Client: My target is a DUF2187 domain-containing protein from Secundilactobacillus: MFVQKIMTGDFVKCSQDDQFKQPFFGRVCRVIGQQAVVEVLNFHFTDRQIVSTNDFYVTIPTKNLRRVKITKCQRPDLSS

The starting nanobody is: QVQLQESGGGLVQAGGSLRLSCTYSGQTSGIKSMGWFRQAPGKERETVATIDFRYGGTQYADAVKGRFTISRDNAKDTVYLEMNSLKPEDTAVYYCASIKPLSDTVLELNWGQGTQVTVSS

A model of the two together, with the target as the first chain:
Amino acid sequence: MFVQKIMTGDFVKCSQDDQFKQPFFGRVCRVIGQQAVVEVLNFHFTDRQIVSTNDFYVTIPTKNLRRVKITKCQRPDLSS
Amino acid sequence: QVQLQESGGGLVQAGGSLRLSCTYSGQTSGIKSMGWFRQAPGKERETVATIDFRYGGTQYADAVKGRFTISRDNAKDTVYLEMNSLKPEDTAVYYCASIKPLSDTVLELNWGQGTQVTVSS
């Protein structure tokens, strides 16, 4: 199994981490060595305290992150 | 697909209040949460508040706790951001977003066009 390289700007899913009880989705704000600072975008209700405690920015080992595809990204209404 | 429309922004004096609205429509089944985000000139977009659609739980950025309230009126398909005790630092374009995890590898993220909030001193 090949682990994808996680880069700043990637949208990710974290399926396992000691801080969280359930999987969550977020966006990588920066990569520092083998860890990433992730802005939490969607999380299970049972993890709400961890999200609040970290002001939505959590540090996660990159090995626990998997890049996800974003669909329906806002697009180009700027011309209308 | 989900369509989002924000309204309620404007110019207000410091200490004042505004209420933003975000009406969601279209294929809204499966939305797990919605939130308000903001982007000030020269800064990155940041999370302001989120609301969970299943449990109703709300979460706030430290900078707005005690001053802002996110709420949802399910009958009107609308999420609100009540902003009180506004400060010049709250000046930004405010965006509403909906979040639907579609699978382990795909996230549907929809954004509104944004509404400007300007707080003068």

Where do they meet?

Consultant: All structures and binding outcomes here are model predictions, not measurements, and numbering runs sequentially along each chain. The binder's CDR3 pairs backbone to backbone with the target strand at Lys69 and Thr71, and packs against target Phe11, Phe25, Leu41 and Ile70. CDR1 reaches target Asn42, while CDR2 covers target Phe43, Phe45 and Phe56. We compare each variant with the reference, the best design so far.

Client: Does Ile99Phe do anything to binding at all?

Consultant: Not really, it's predicted to be neutral. In CDR3, the ring packs against target Leu41 and Asn42 just as isoleucine does, finding no new partner.

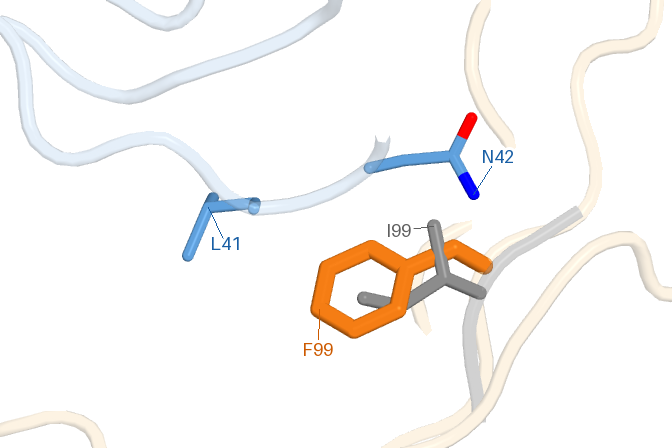
Ile99Phe beside target Leu41 and Asn42, with the old side chain gray, the new one orange and target residues blue. Throughout, dashed lines are the polar contacts of just the one model drawn; the text counts only contacts that most of the models share.

Client: Is Asp52Arg+Tyr55Phe an upgrade or a downgrade?

Consultant: A predicted downgrade. In CDR2, Arg52 packs on target Phe45, which aspartate only grazes, but position 55 loses its own hold on that ring. Hydrogen bonds from binder Gln1 and Lys65 also disappear. Either change could be responsible.

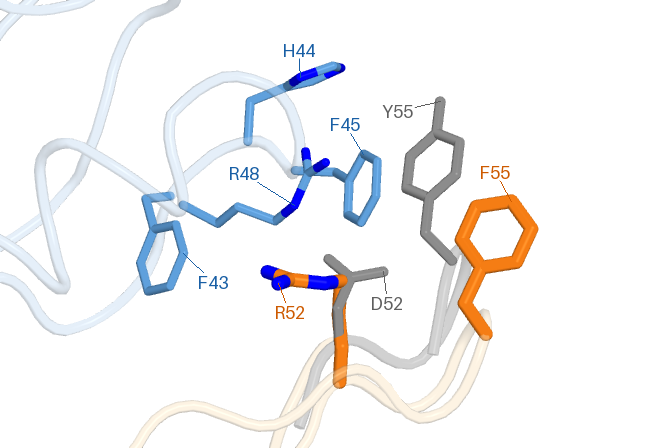
Asp52Arg+Tyr55Phe with target Phe43, His44, Phe45 and Arg48.

Client: Weaker or stronger with Lys32Glu?

Consultant: Stronger, by prediction. In CDR1, lysine only brushes target Asn42, whereas glutamate hydrogen-bonds to it. A carboxylate is a good acceptor for an asparagine amide, which probably outweighs losing the bond from binder Gln1 to target Lys72. This becomes the reference.

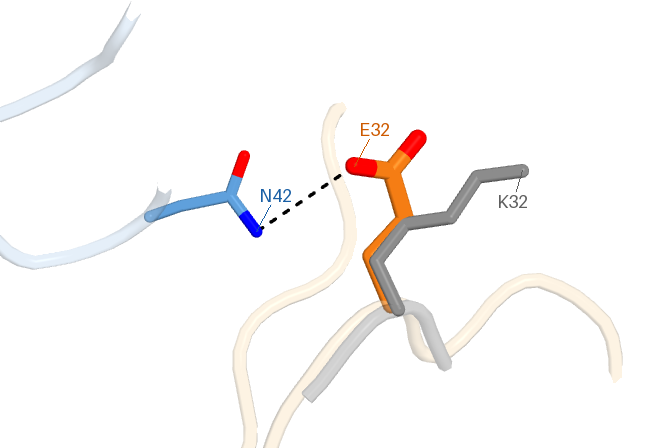
Lys32Glu with target Asn42.

Client: What is the expected outcome of Val106Thr?

Consultant: Likely comparable to the reference, so we keep valine. These similarly shaped side chains both just skim target Val68, Lys69 and Thr71 from CDR3, and the hydroxyl finds no bond to the target.

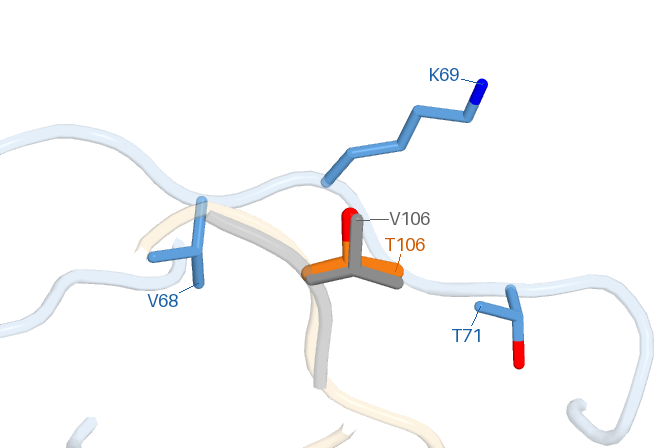
Val106Thr with target Val68, Lys69 and Thr71.

Client: Before I order Ile99Leu+Leu109Thr, does it hurt binding?

Consultant: Yes, predicted binding suffers. Leu99 keeps isoleucine's contacts. Further along CDR3, Thr109 has a backbone bond to target Thr71 but gives up leucine's packing on target Phe11. That lost hydrophobic contact is the likelier cause, though the changes come together.

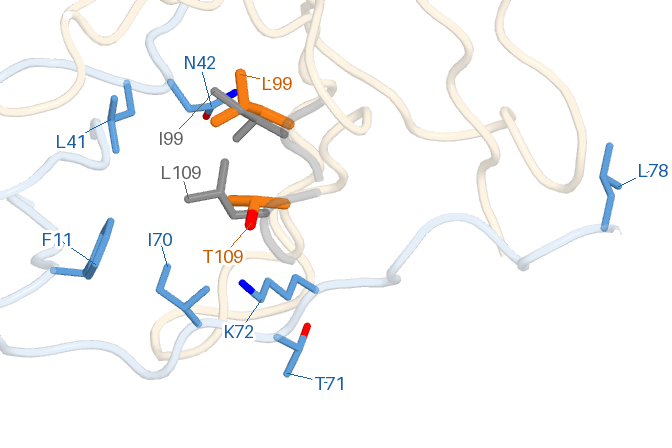
Ile99Leu+Leu109Thr with target Phe11, Leu41, Asn42, Ile70, Thr71, Lys72 and Leu78.

Client: Is Ile99Arg+Val106Arg an improvement?

Consultant: No, a large predicted regression. Arg99 keeps its packing and adds a hydrogen bond to the target's Leu41 backbone, while Arg106 makes only glancing contact. Binder Ser33 loses its bond to target Asn42, and binder Pro101 leaves target Phe25. Positive charge may sit badly beside hydrophobic Leu41 or basic Lys69, but neither arginine is isolated.

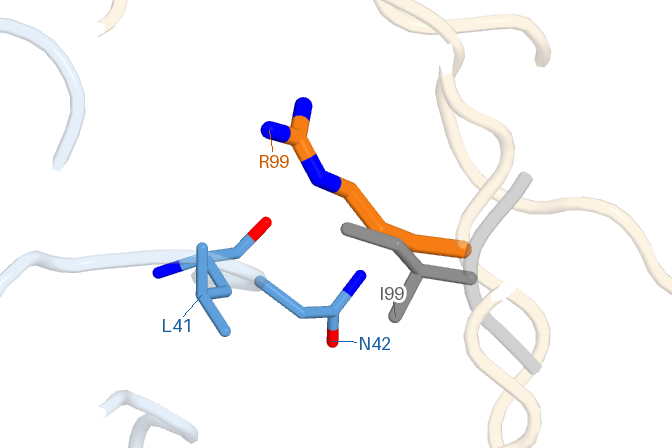
Ile99Arg with target Leu41 and Asn42.

Client: Does Leu109Phe affect binding?

Consultant: Yes, it's predicted to weaken it. The ring keeps target Phe11, adds Leu41 and Ile70, and comes with a backbone bond to Thr71. Those gains don't explain the decline; perhaps leucine's shape fits this patch better.

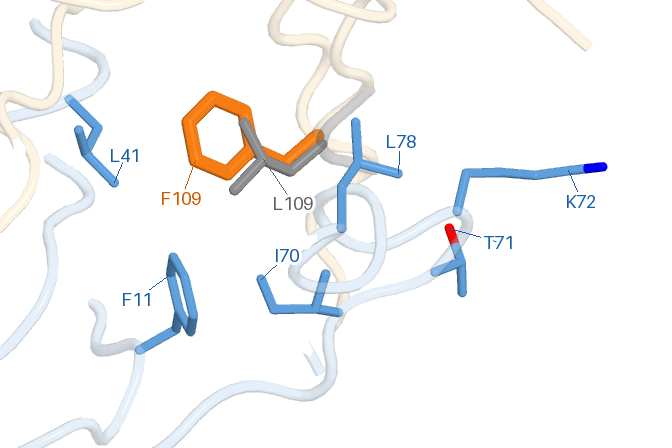
Leu109Phe with target Phe11, Leu41, Ile70, Thr71, Lys72 and Leu78.

Client: Upgrade or downgrade with Asp52Glu?

Consultant: Neither; a sideways move in the model. Aspartate grazes target Phe43 and Phe45, and glutamate only Phe45. The charge is preserved, and the extra length gains nothing.

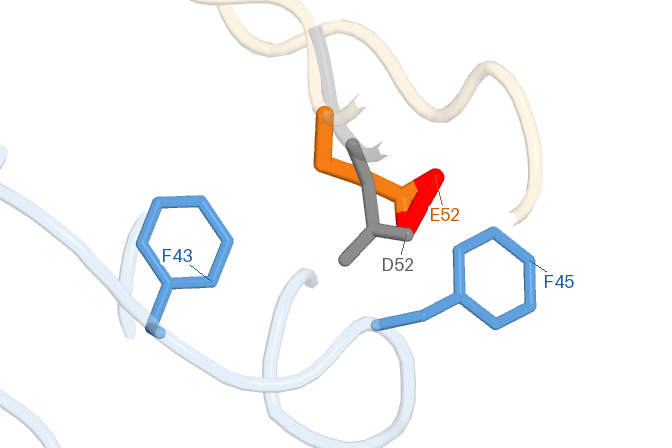
Asp52Glu with target Phe43 and Phe45.

Client: Is the binder weaker or stronger with Glu108Thr?

Consultant: Weaker, as modelled. This CDR3 position trades packing on target Thr71 for a hydrogen bond to it, and binder Ser33 loses its bond to target Asn42. A short, branched side chain may cover the strand less well.

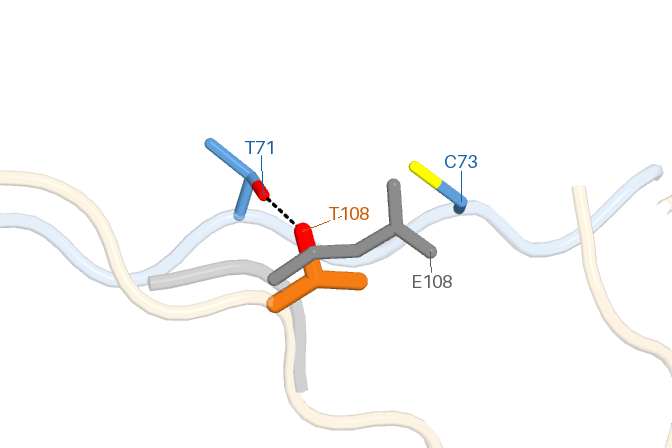
Glu108Thr with target Thr71 and Cys73.

Client: What should I expect from Gln59Glu+Val106Glu?

Consultant: Binding is likely comparable to the reference. In CDR2, Glu59 retains glutamine's packing on target Phe43, Arg48 and Phe56. Glu106 goes from valine's light touch to a salt bridge with target Lys69 and a hydrogen bond to Thr71. The cost of stripping water from the charges may cancel that gain. Neither change is kept.

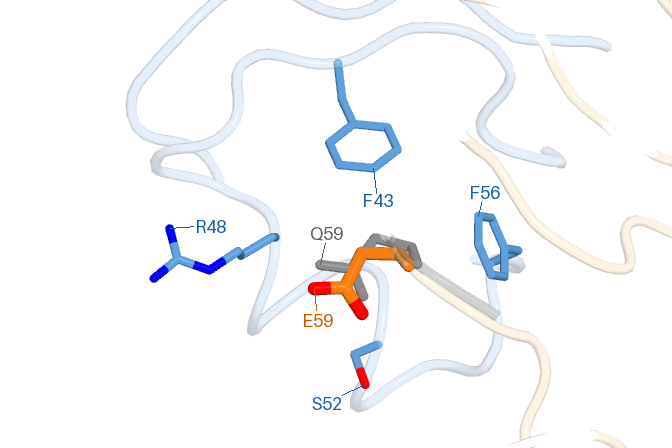
Gln59Glu with target Phe43, Arg48, Ser52 and Phe56.

Client: If I order Leu109Lys, does binding suffer?

Consultant: Yes, severely, according to the prediction. Leucine rests on target Phe11, but with lysine the model cannot place the binder reliably. Plausibly, this hydrophobic patch rejects a charge.

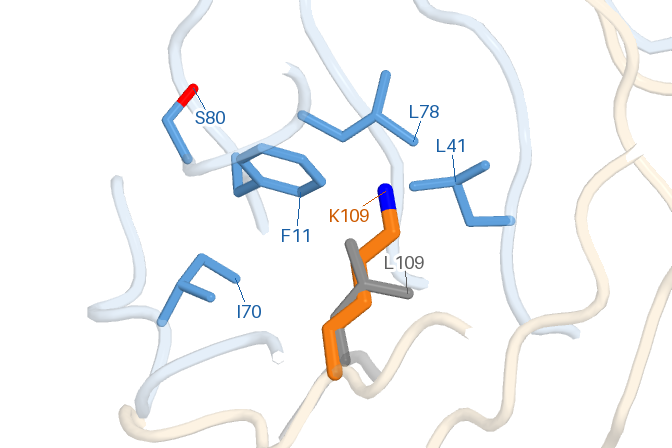
Leu109Lys with target Phe11, Leu41, Ile70, Leu78 and Ser80.

Client: Does Asp52Ser improve binding?

Consultant: No, it's a large predicted regression. Serine loses aspartate's faint touch on target Phe43 and Phe45, which seems too little to explain it. Since glutamate is tolerated, an acid here may support the shape of CDR2.

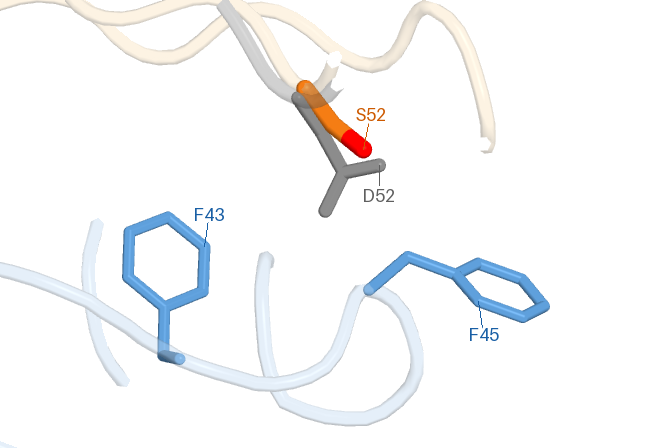
Asp52Ser with target Phe43 and Phe45.

Client: Does Leu102Ser+Leu109Phe make any difference?

Consultant: Yes, it greatly weakens predicted binding. In CDR3, Ser102 loses leucine's slight contact with target Thr71, while Phe109 stays on Phe11. Binder Ser33 also loses its bond to target Asn42. Leu109Phe alone costs less, suggesting that Leu102 matters more than its contacts imply.

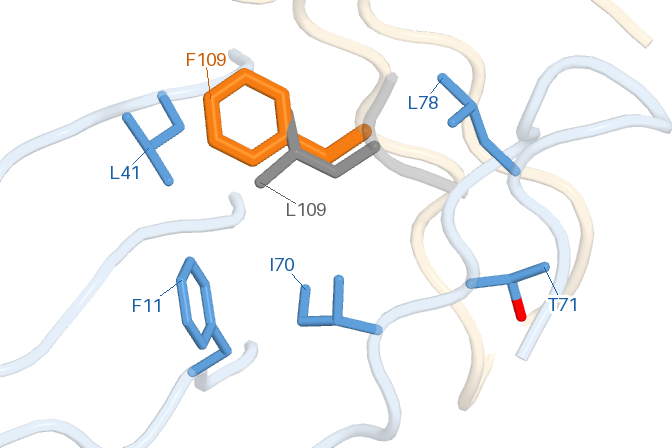
Leu109Phe with target Phe11, Leu41, Ile70, Thr71 and Leu78.

Client: Is Glu32Ala+Gly57Ile an upgrade or a downgrade?

Consultant: A downgrade, in the model. In CDR2, Ile57 packs on target Phe45, which glycine hardly reaches, but Ala32 cannot hydrogen-bond to target Asn42. That loss fits the earlier gain from glutamate, although replacing a flexible glycine could also cost something.

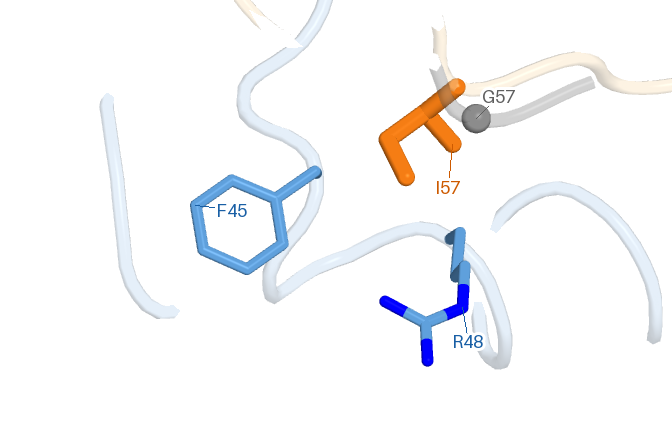
Gly57Ile with target Phe45 and Arg48.

Client: Weaker or stronger with Asp104Trp?

Consultant: Predicted weaker. This CDR3 aspartate forms a salt bridge with target Lys13, whereas tryptophan merely skims Lys13, Arg66 and Val68. Such basic surroundings appear to suit an acid better than a large ring.

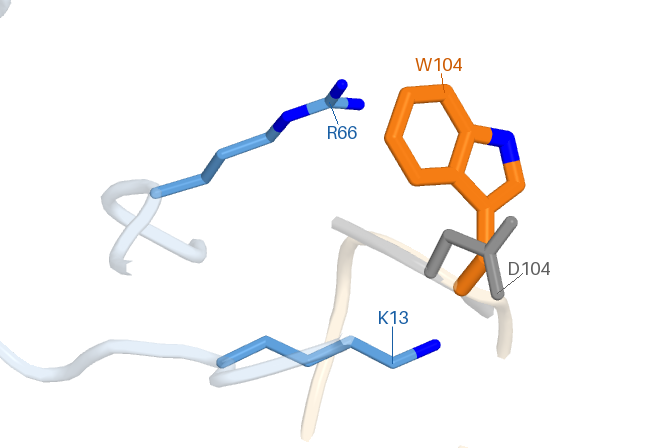
Asp104Trp with target Lys13 and Arg66.

Client: What is expected of Ile99Phe now that the reference has Glu32?

Consultant: Likely comparable again. Both side chains pack on target Leu41 and Asn42, so either hydrophobic shape seems acceptable. Isoleucine stays.

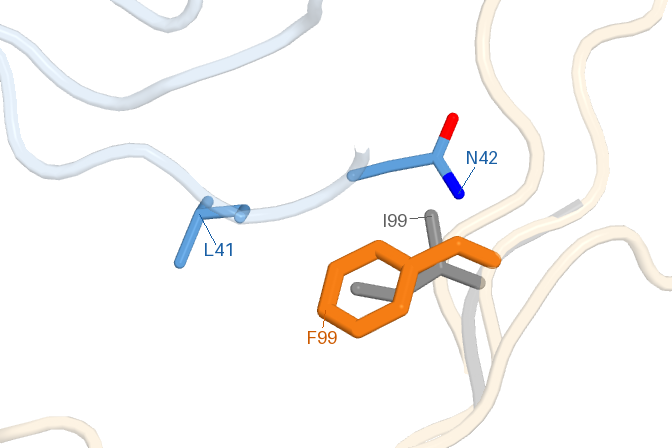
Ile99Phe with target Leu41 and Asn42.

Client: Before Glu108Met goes on the order sheet, does it hurt binding?

Consultant: No, it's predicted to help. Glutamate packs only on target Thr71, while methionine extends across Thr71, Lys72, Cys73 and Gln74. Binder Pro101, Leu102 and Leu109 gain packing too, although binder Ser33 loses its bond to target Asn42. Given threonine's result, a long, uncharged side chain seems to suit this stretch. This is the new reference.

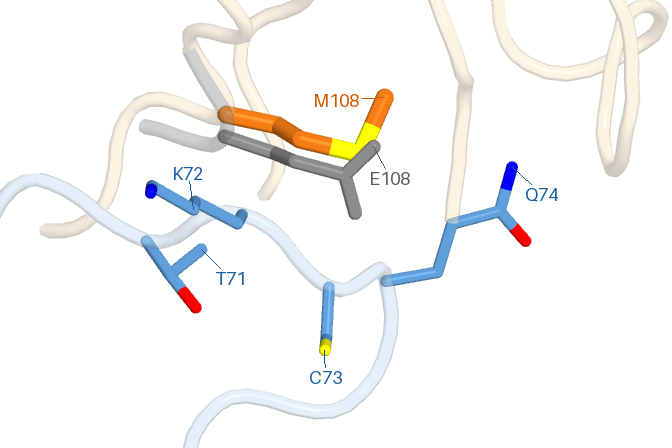
Glu108Met with target Thr71, Lys72, Cys73 and Gln74.

Client: Does Ser33Arg+Ile99Phe represent an improvement?

Consultant: Yes, a predicted improvement, and both changes are kept. In CDR1, serine now only grazes target Asn42, whereas arginine packs on Asn42 and Phe43 and hydrogen-bonds to the Phe43 backbone. Phe99 keeps isoleucine's partners, while binder Gln1, Lys65 and Pro101 lose contacts. Ile99Phe alone is neutral on earlier references, so arginine probably drives the gain, though it never appears alone.

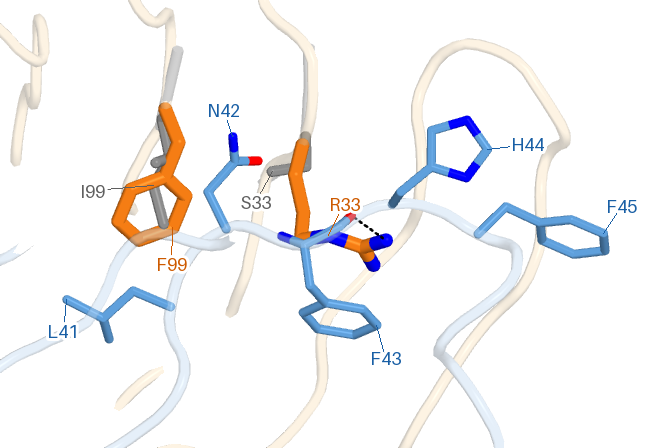
Ser33Arg+Ile99Phe with target Leu41, Asn42, Phe43, His44 and Phe45.

Client: Which design is best overall?

Consultant: That one, carrying Lys32Glu+Ser33Arg+Ile99Phe+Glu108Met. It is predicted to bind far better than the start, with a confidently modelled interface: QVQLQESGGGLVQAGGSLRLSCTYSGQTSGIERMGWFRQAPGKERETVATIDFRYGGTQYADAVKGRFTISRDNAKDTVYLEMNSLKPEDTAVYYCASFKPLSDTVLMLNWGQGTQVTVSS

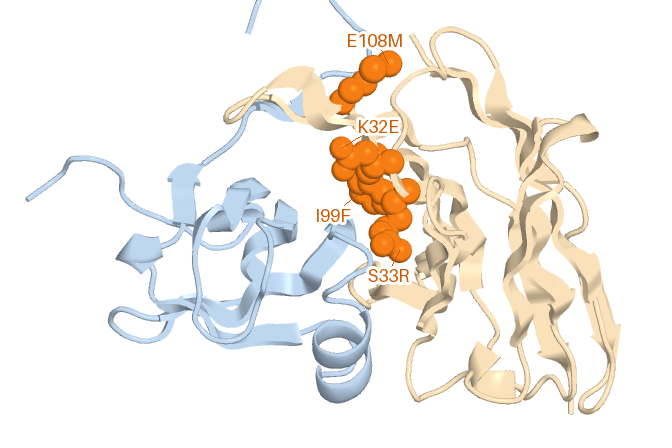
The final complex, with the target pale blue, the binder pale orange and side chains that differ from the start as orange spheres.

Client: So what does this target want from a binder?

Consultant: The predictions favor a CDR3 paired with the target strand at Lys69 and Thr71, supported by well-fitted side chains. That means leucine at binder 109 against target Phe11 and Ile70, a long, uncharged methionine at 108 along Thr71 to Cys73, and aspartate at 104 facing Lys13. Binder 99 accepts isoleucine or phenylalanine against Leu41.

In CDR1, they favor glutamate at 32 bonding to target Asn42, and probably arginine at 33 reaching the Phe43 backbone. In CDR2, they favor an acid at 52, with Tyr55 and Gln59 left covering the target's aromatic residues.

They argue most strongly against lysine at 109, serine at 52, paired arginines at 99 and 106, and probably serine at 102. Phenylalanine at 109, threonine at 108 and tryptophan at 104 also lower predicted binding. Extra contacts alone are no guarantee of a gain, and a residue that hardly touches the target can still matter.